# A nanobody against a DUF2771 domain-containing protein

The target is a DUF2771 domain-containing protein from Geodermatophilaceae.

Target sequence: MSAVALLALLAGCGEDEPDAPPSVQVTVGPQDVEVQPTQYCLGGDGERYSITPPIIEVSPDSPITLTVPETVAEQGWGVQVFDDQLVEVIGEVDVESGETSFDVNSSDVVPAAFYLVVVEDKGTDCGEFSGAWPVGFIRAG

Starting nanobody, numbered sequentially like the target: DVQLQASGGGSVQAGGSLRLSCVASQNVNDFMLIGWYRQVPGSQRERVALIFGTLPVYAGSVEGRFTISRDNAKNSIYLQMNNLKPEDSAVYYCRAVNRNDYWGQGTQVTVSS

Structure prediction before any mutation:
């Protein structure tokens, strides 16, 4: 009789902190930039955000490292390369599932100004709506 | 595979208005980039109006005259074109981008002076 005090454990955690949309980390030499998404499937709700993509100045022949959180890596992701007017898709890479990082050399992109867009694979809790993280680059020199 | 069907083009006198529509075969909310581009024969396709995330981006030549919008319930993307000029004459293409890049077939807009 009276060993019932343990049932309170099933009441769960108190405050269910809303998941914030994850960021992507962009590293170029000493630069380390946290990139916010323009859209993300947050808790089953496809949300869009008023984010101006950051613009990063890079030197020629420099590795640009894109690092995603584990949740994005498990969902799957890729990198799309756009010209600076968002007219032409000039490159596309599918990243192996589970990989949290991918390198793009700044000189492997022909125009000196371009966007890299990290894009989650489809099949989220929001169906075909998935996260996207755009970042702009200007290759100086 | 996503299909985009553009419509609403036609002939109009300068100063007039047109509304272009693009119906997608899936929810337009699924795309990180949606928009309208145009091409005059012999020229490269150019950006007219797009939404990237929530950020509308317009070509300088159309800013203040054109408005892009979406209607997720109708799987549609719209371009309201006001105060049309002869230099707006072109084939207008709608586009939607997620992991893939999809283009509509285009709709002709002709503006006579």
């Amino acid at each position: 009789m009276s060993a019932v005090a343990l049932l309170a454990l099933l009441a769960g955690c108190g405050e269910d902190e809303p998941d914030a949309p994850p960021s992507v980390q962009v590293t170029v030499g000493p630069q380390d930039v946290e990139v916010q998404p323009t859209q993300y499937c947050l808790g089953g709700d496809g949300e869009r955000y008023s984010i101006t993509p950051p613009i990063i100045e890079v030197s020629p022949d420099s590795p640009i490292t894109l690092t995603v959180p584990e949740t994005v890596a498990e969902q799957g992701w890729g990198v799309q390369v756009f010209d600076d007017q968002l007219v032409e898709v000039i490159g596309e890479v599918d990243v192996e599932s589970g990989e949290t990082s991918f390198d793009v050399n700044s000189s492997d992109v022909v125009p000196a100004a371009f966007y890299l867009v990290v894009v989650e694979d489809k099949g989220t809790d929001c169906g075909e709506f998935s996260g996207a993280w755009p970042v702009g680059f200007i290759r100086a020199g | 595979d996503v299909q985009l069907q553009a419509s609403g083009g036609g002939s109009v006198q300068a100063g007039g208005s047109l509304r272009l529509s693009c119906v997608a075969s899936q929810n337009v909310n699924d795309f990180m980039l949606i928009g309208w581009y145009r091409q005059v024969p012999g020229s490269q396709r150019e950006r007219v109006a797009l939404i990237f995330g929530t950020l509308p981006v317009y070509a300088g030549s159309v800013e203040g005259r054109f408005t892009i919008s979406r209607d997720n319930a109708k799987n549609s993307i719209y371009l309201q074109m006001n105060n049309l000029k002869p230099e707006d004459s072109a084939v207008y293409y709608c586009r939607a981008v997620n992991r893939n890049d999809y283009w509509g077939q285009g709709t002709q807009v002709t503006v006579s002076s």

All structures here, and all gains, losses and neutral effects, are computed rather than measured.

## CDR1 and CDR3 contacts

The first design mutates the nanobody's CDR3 with N98D and N100G. The backbone of Asn98 hydrogen-bonds to target Gln80, while Asn100 grazes target Gln80 and Lys122. The predicted hold on the target is much looser, and no reliable pose emerges. Added charge or a more flexible loop could be responsible. The starting design remains the template, the best so far, on which each new design is built.

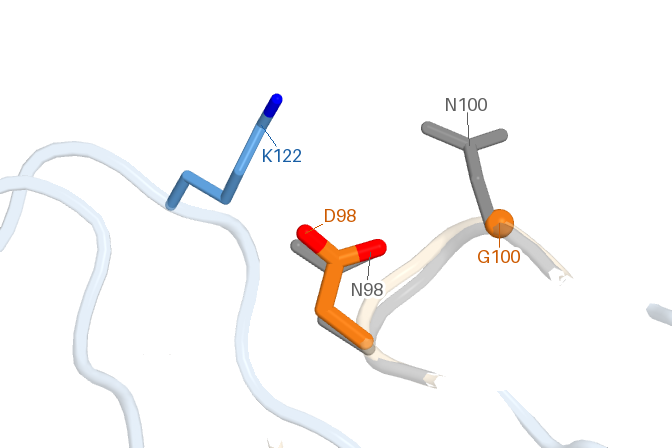
N98D and N100G overlaid on the template's pose near target Lys122, with old side chains gray, new ones orange and target residues blue. These views use one predicted model apiece and draw its polar contacts as dashes; the text counts only contacts that most of the models share.

D30R reverses the charge of a CDR1 aspartate resting against target Glu128. In predicted binding, the variant is severely impaired, with no dependable placement. Arginine might seem a natural partner for glutamate, but its length or the nearby target Arg48 may count against it.

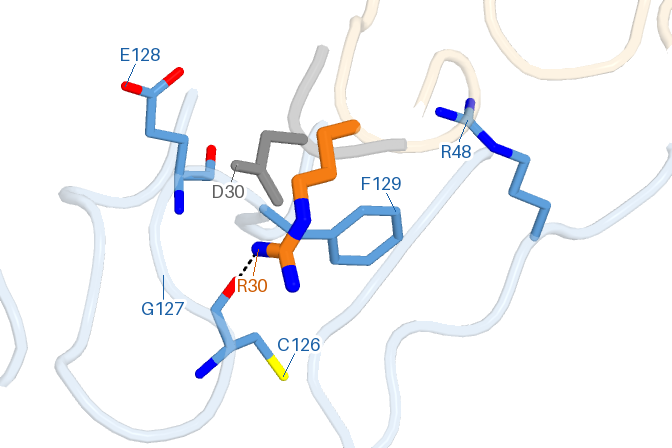
D30R beside target Arg48, Glu128 and Phe129.

M32R comes with R99K. Met32 lies on target Phe82, Val117, Val119 and Ala132; Arg99 forms salt bridges with target Asp94 and Asp121, packs against Val119 and Asp121, and bonds to Gln80 through its backbone. The pair may render the binder far less potent than the template, and the pose is uncertain. Burying a charge in a hydrophobic patch is probably costly, though lysine may also bridge the acids less well.

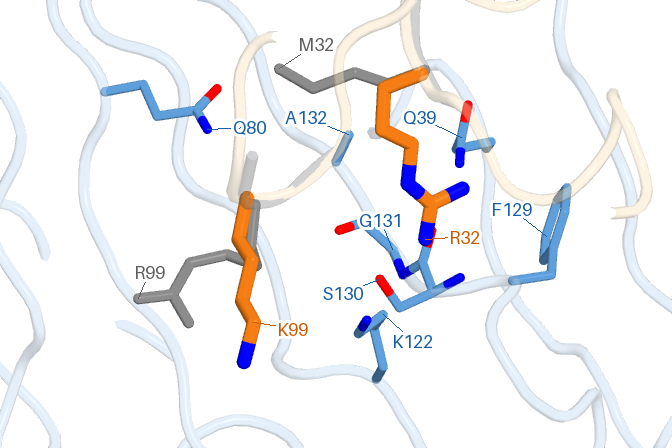
M32R and R99K overlaid on the template's pose near target Gln39, Gln80 and Ala132.

## Around target Leu86 and the acidic pair

F52H replaces a CDR2 phenylalanine that contacts target Leu86 and Pro134. The change is predicted to hurt binding badly, leaving no convincing complex. A polar ring probably suits these nonpolar neighbors poorly.

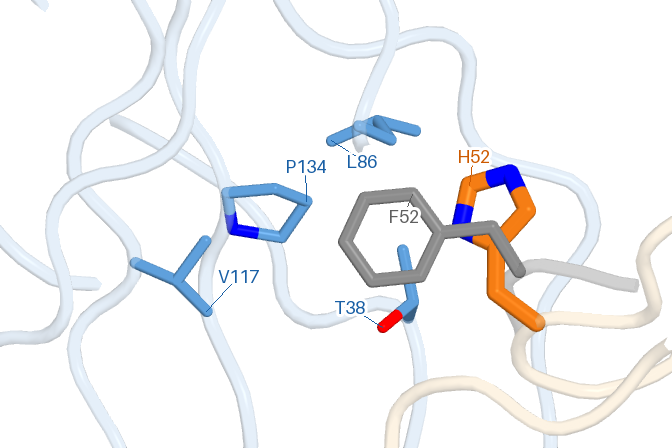
F52H overlaid on the template's pose among target Thr38, Leu86, Val117 and Pro134.

L33Y and F52Y put tyrosines at two positions that both touch target Leu86. Predicted affinity falls far below the template's, and the binder's placement is unresolved. Extra bulk and hydroxyl groups may crowd this surface, but neither mutation can be blamed individually.

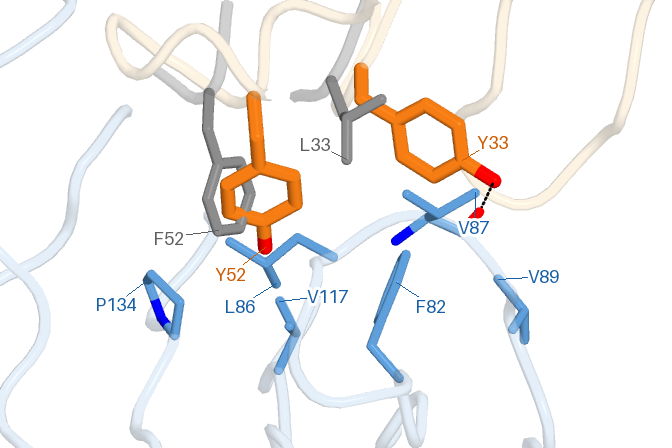
L33Y and F52Y near target Phe82, Leu86 and Pro134.

The next design combines D30N, beside target Glu128, with R95F, where the CDR3 arginine hydrogen-bonds to the backbone of target Leu86 and Val87. The modelled hold is much weaker, with no trustworthy pose. Phenylalanine cannot donate those bonds, a plausible cause, although D30N may contribute.

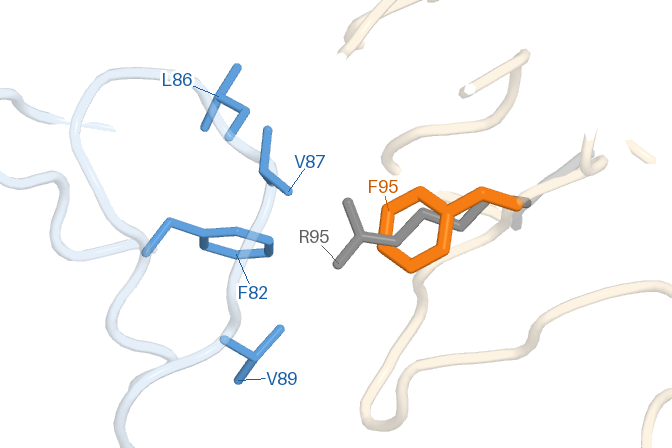
R95F overlaid on the template's pose beside target Phe82, Leu86, Val87 and Val89.

R99G removes the side chain that pairs with target Asp94 and Asp121. Predicted binding is greatly impaired, and no clear docking arrangement appears. Glycine offers neither the charge nor the packing on target Val119, which suggests that this arginine is an anchor.

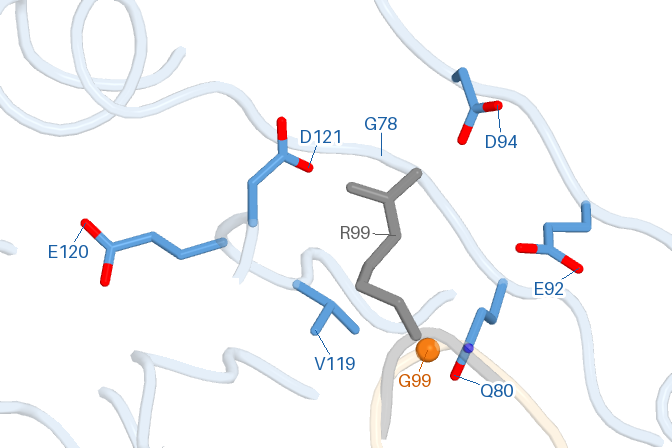
R99G overlaid on the template's pose near target Asp94, Val119 and Asp121.

F52L exchanges the ring touching target Leu86 and Pro134 for a branched aliphatic group. It may make the binder far more potent than the template. Leu52 keeps target Pro134 and trades Leu86 for Thr38 and Pro53, while binder Thr54 gains a backbone-to-backbone hydrogen bond with target Tyr49. A smaller, still nonpolar side chain seems to let CDR2 settle against the target. This design becomes the template.

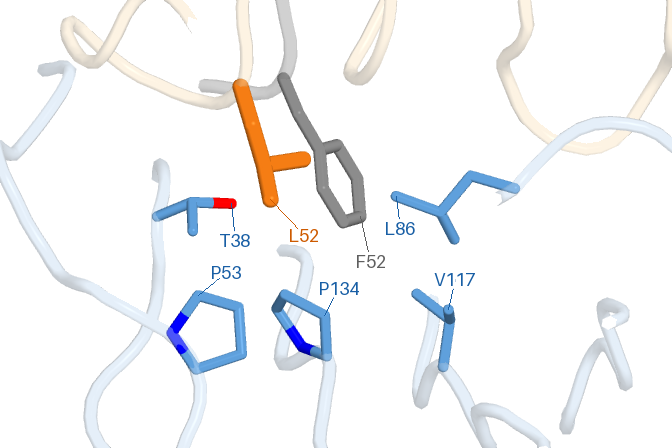
F52L among target Thr38, Pro53, Leu86 and Pro134.

## The flanks of the interface

D101E lengthens a CDR3 aspartate that, in this template, only brushes target Val89. The change is computed to hurt binding greatly. Glu101 is just as distant, and binder Leu33 loses its contact with target Leu86. These small shifts do not explain so large a drop.

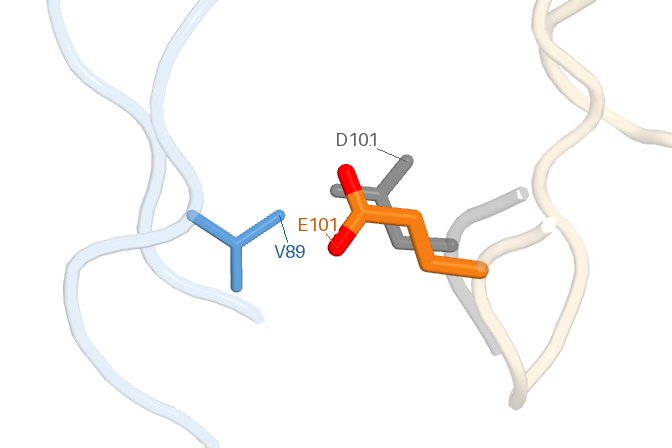
D101E beside target Val89.

G53M adds a side chain in CDR2, where glycine lightly touches target Thr38, Arg48 and Tyr49. Expected affinity is sharply diminished, and no reliable pose is found. There may be no room for methionine, or the loop may need a backbone shape that glycine adopts easily.

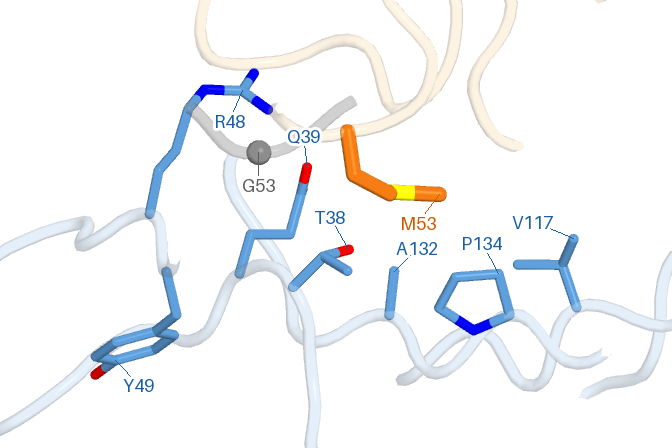
G53M near target Thr38, Arg48 and Tyr49.

R95K keeps the positive charge facing the backbone of target Leu86 and Val87. The predicted hold is looser. Lys95 bonds only to Val87, binder Arg47 loses its hydrogen bond to target Gln85, and binder Asp101 lies near the like-charged target Glu88. New packing of binder Tyr37 on target Leu86 does not compensate. Arginine's broad guanidinium group apparently spans two carbonyls better than a single amine can.

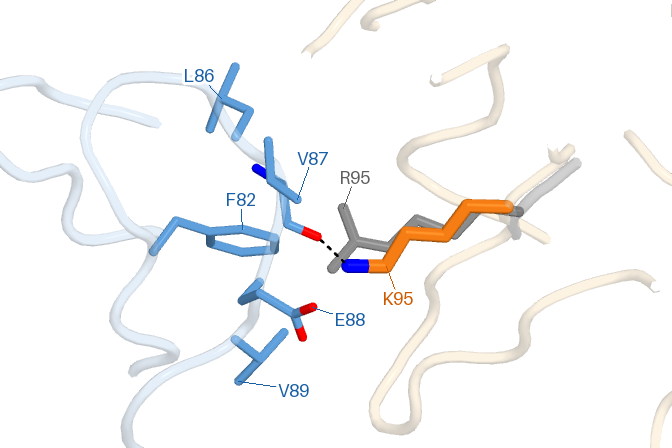
R95K beside target Leu86, Val87 and Glu88.

Q26H alters a CDR1 glutamine that hydrogen-bonds to target Glu128. The variant's modelled binding is impaired. His26 makes only glancing contact, probably because its shorter, stiffer side chain cannot reproduce the bond.

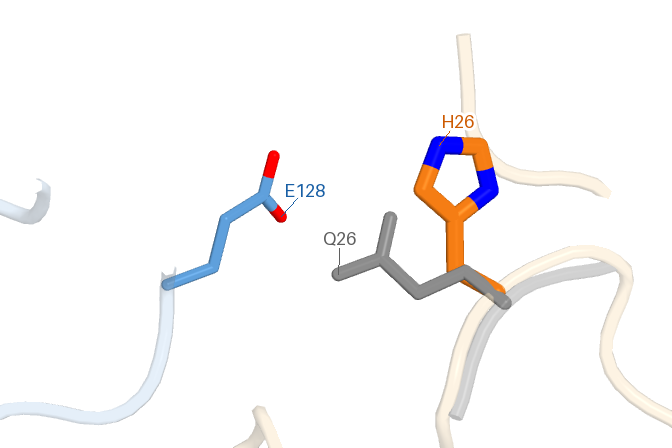
Q26H beside target Glu128.

D101L places a hydrophobic group where aspartate skims target Val89. It may leave the binder less potent than the template. Leu101 does pack against Val89, and binder Leu33 gains target Phe82, so added contact is no guarantee of improvement. Since glutamate also fares worse, aspartate may help shape CDR3 itself.

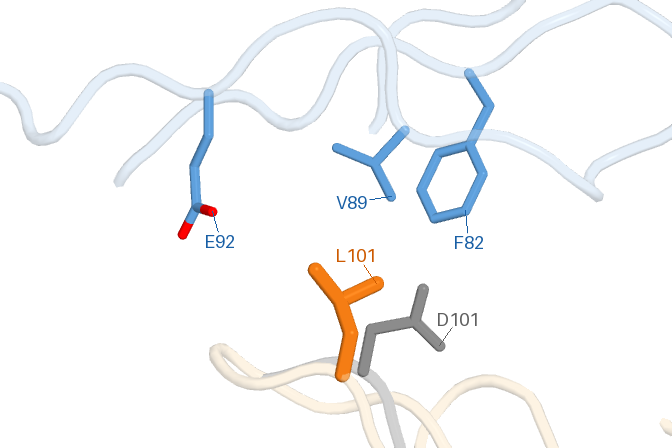
D101L near target Phe82, Val89 and Glu92.

## CDR2 along target residues 48 to 53

T54G is paired with V57M. Thr54 packs on target Arg48 and Tyr49 and hydrogen-bonds to the backbone of Tyr49 and Ser50, whereas Val57 has no lasting target contact. Together, the changes are predicted to help binding. Gly54 retains the backbone pairing with Tyr49, the backbone of binder Gly53 bonds to target Arg48, and Met57 reaches target Leu86. Binder Asn29, Leu33 and Leu52 lose packing on target Phe129, Leu86 and Thr38, respectively. A closer backbone fit, the new hydrophobic contact, or both may outweigh those losses. Both mutations enter the template.

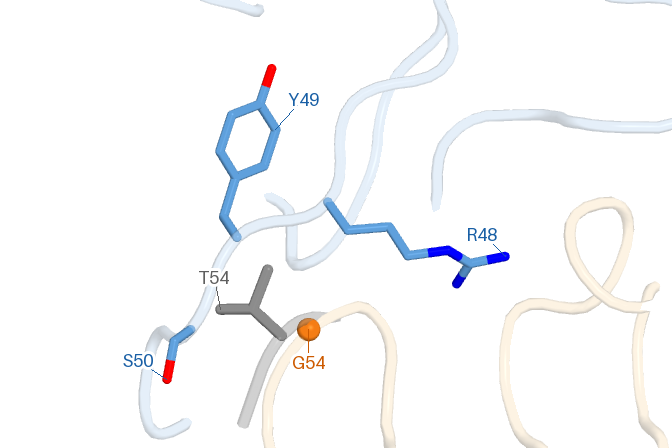
T54G beside target Arg48, Tyr49 and Ser50.

L55I reshapes a leucine that skirts the target from Tyr49 to Pro53. Computed affinity is far below the template's, with no well-defined pose. Such light contacts do not account for this; branching next to the backbone may distort CDR2.

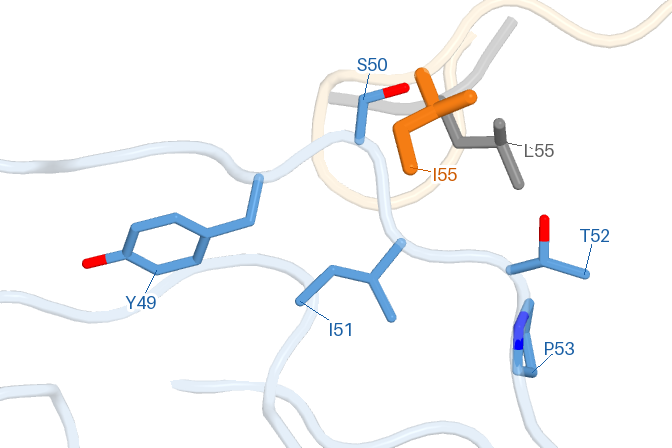
L55I overlaid on the template's pose along target Tyr49 to Pro53.

G53M is tried on the present template, where the glycine's backbone bonds to target Arg48. The predicted hold is again much looser and the placement uncertain. A neighboring Gly54 apparently does not make methionine any easier to accommodate.

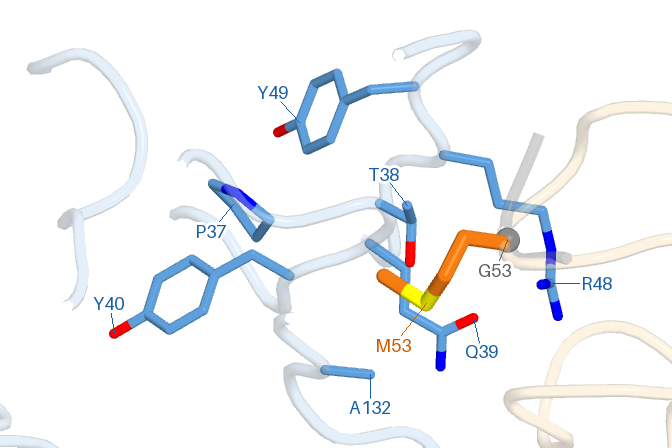
G53M overlaid on the template's pose near target Thr38, Gln39, Arg48 and Tyr49.

## CDR1 near target Phe82 and Phe129

M32Y puts an aromatic ring where methionine covers target Phe82, Val117, Val119 and Ala132. Predicted binding is improved. Tyr32 keeps all four contacts, adds target Gln39 and Gln80, and hydrogen-bonds to Gln80. Binder Asn29 and Leu33 regain their packing, and Leu52 packs on target Pro53. The ring probably fills the hydrophobic patch while the hydroxyl finds a partner at its polar rim. The mutation is carried forward.

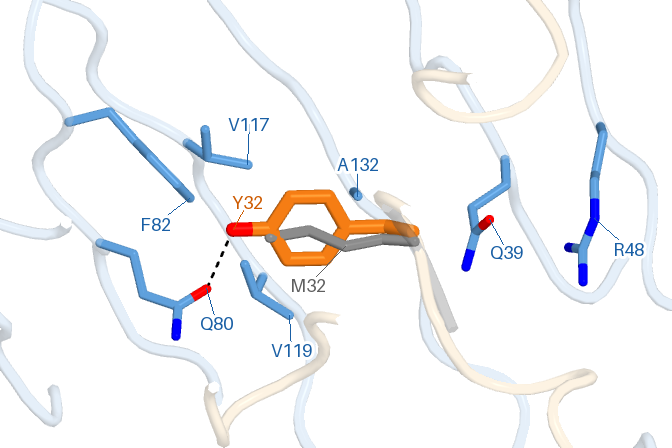
M32Y among target Gln39, Gln80, Phe82, Val117, Val119 and Ala132.

N29F replaces an asparagine that rests on target Phe129 and bonds to target Arg48 through both backbone and side chain. The variant may be about as potent as the template. Phe29 keeps the backbone bond and packs against target Gly46, Arg48 and Phe129, perhaps offsetting the lost side-chain bond. The template retains Asn29.

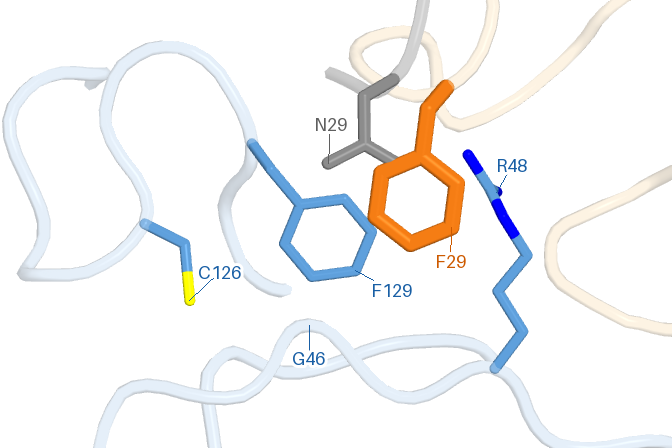
N29F near target Gly46, Arg48 and Phe129.

## The whole interface

The best design carries M32Y, F52L, T54G and V57M. It is predicted to bind far better than the starting nanobody, with a confidently modelled interface.

Final sequence: DVQLQASGGGSVQAGGSLRLSCVASQNVNDFYLIGWYRQVPGSQRERVALILGGLPMYAGSVEGRFTISRDNAKNSIYLQMNNLKPEDSAVYYCRAVNRNDYWGQGTQVTVSS

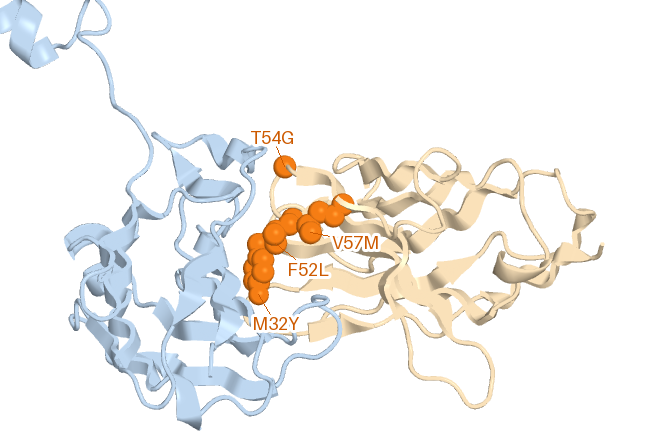
The final complex, with the target pale blue, the binder pale orange and side chains that differ from the start as orange spheres.

The predictions favor a hydrophobic center with well-matched polar anchors. At binder position 32, tyrosine covers target Phe82, Val117, Val119 and Ala132 while bonding to Gln80. At 52, compact leucine suits target Pro53 and Pro134 better than the rings tried. Binder Leu33, Leu50 and Met57 gather around target Leu86, whose backbone bonds to framework Tyr37.

Arginine is favored at 95, for the backbone of target Leu86 and Val87, and at 99, for target Asp94 and Asp121. Along target Arg48 to Ser50, the preferred CDR2 has Gly53, Gly54 and Leu55, although Gly54 is tested only together with Met57. At the edges, Gln26, Asp30 and Asp101 are best kept, while position 29 accepts asparagine or phenylalanine.

The predictions argue against bulk at 53, histidine at 52, arginine at 30, removing the side chain at 99 and, less certainly, charge at 32. Even the conservative swaps R95K, D101E and L55I are disfavored, so side-chain shape appears to matter here as much as chemical class.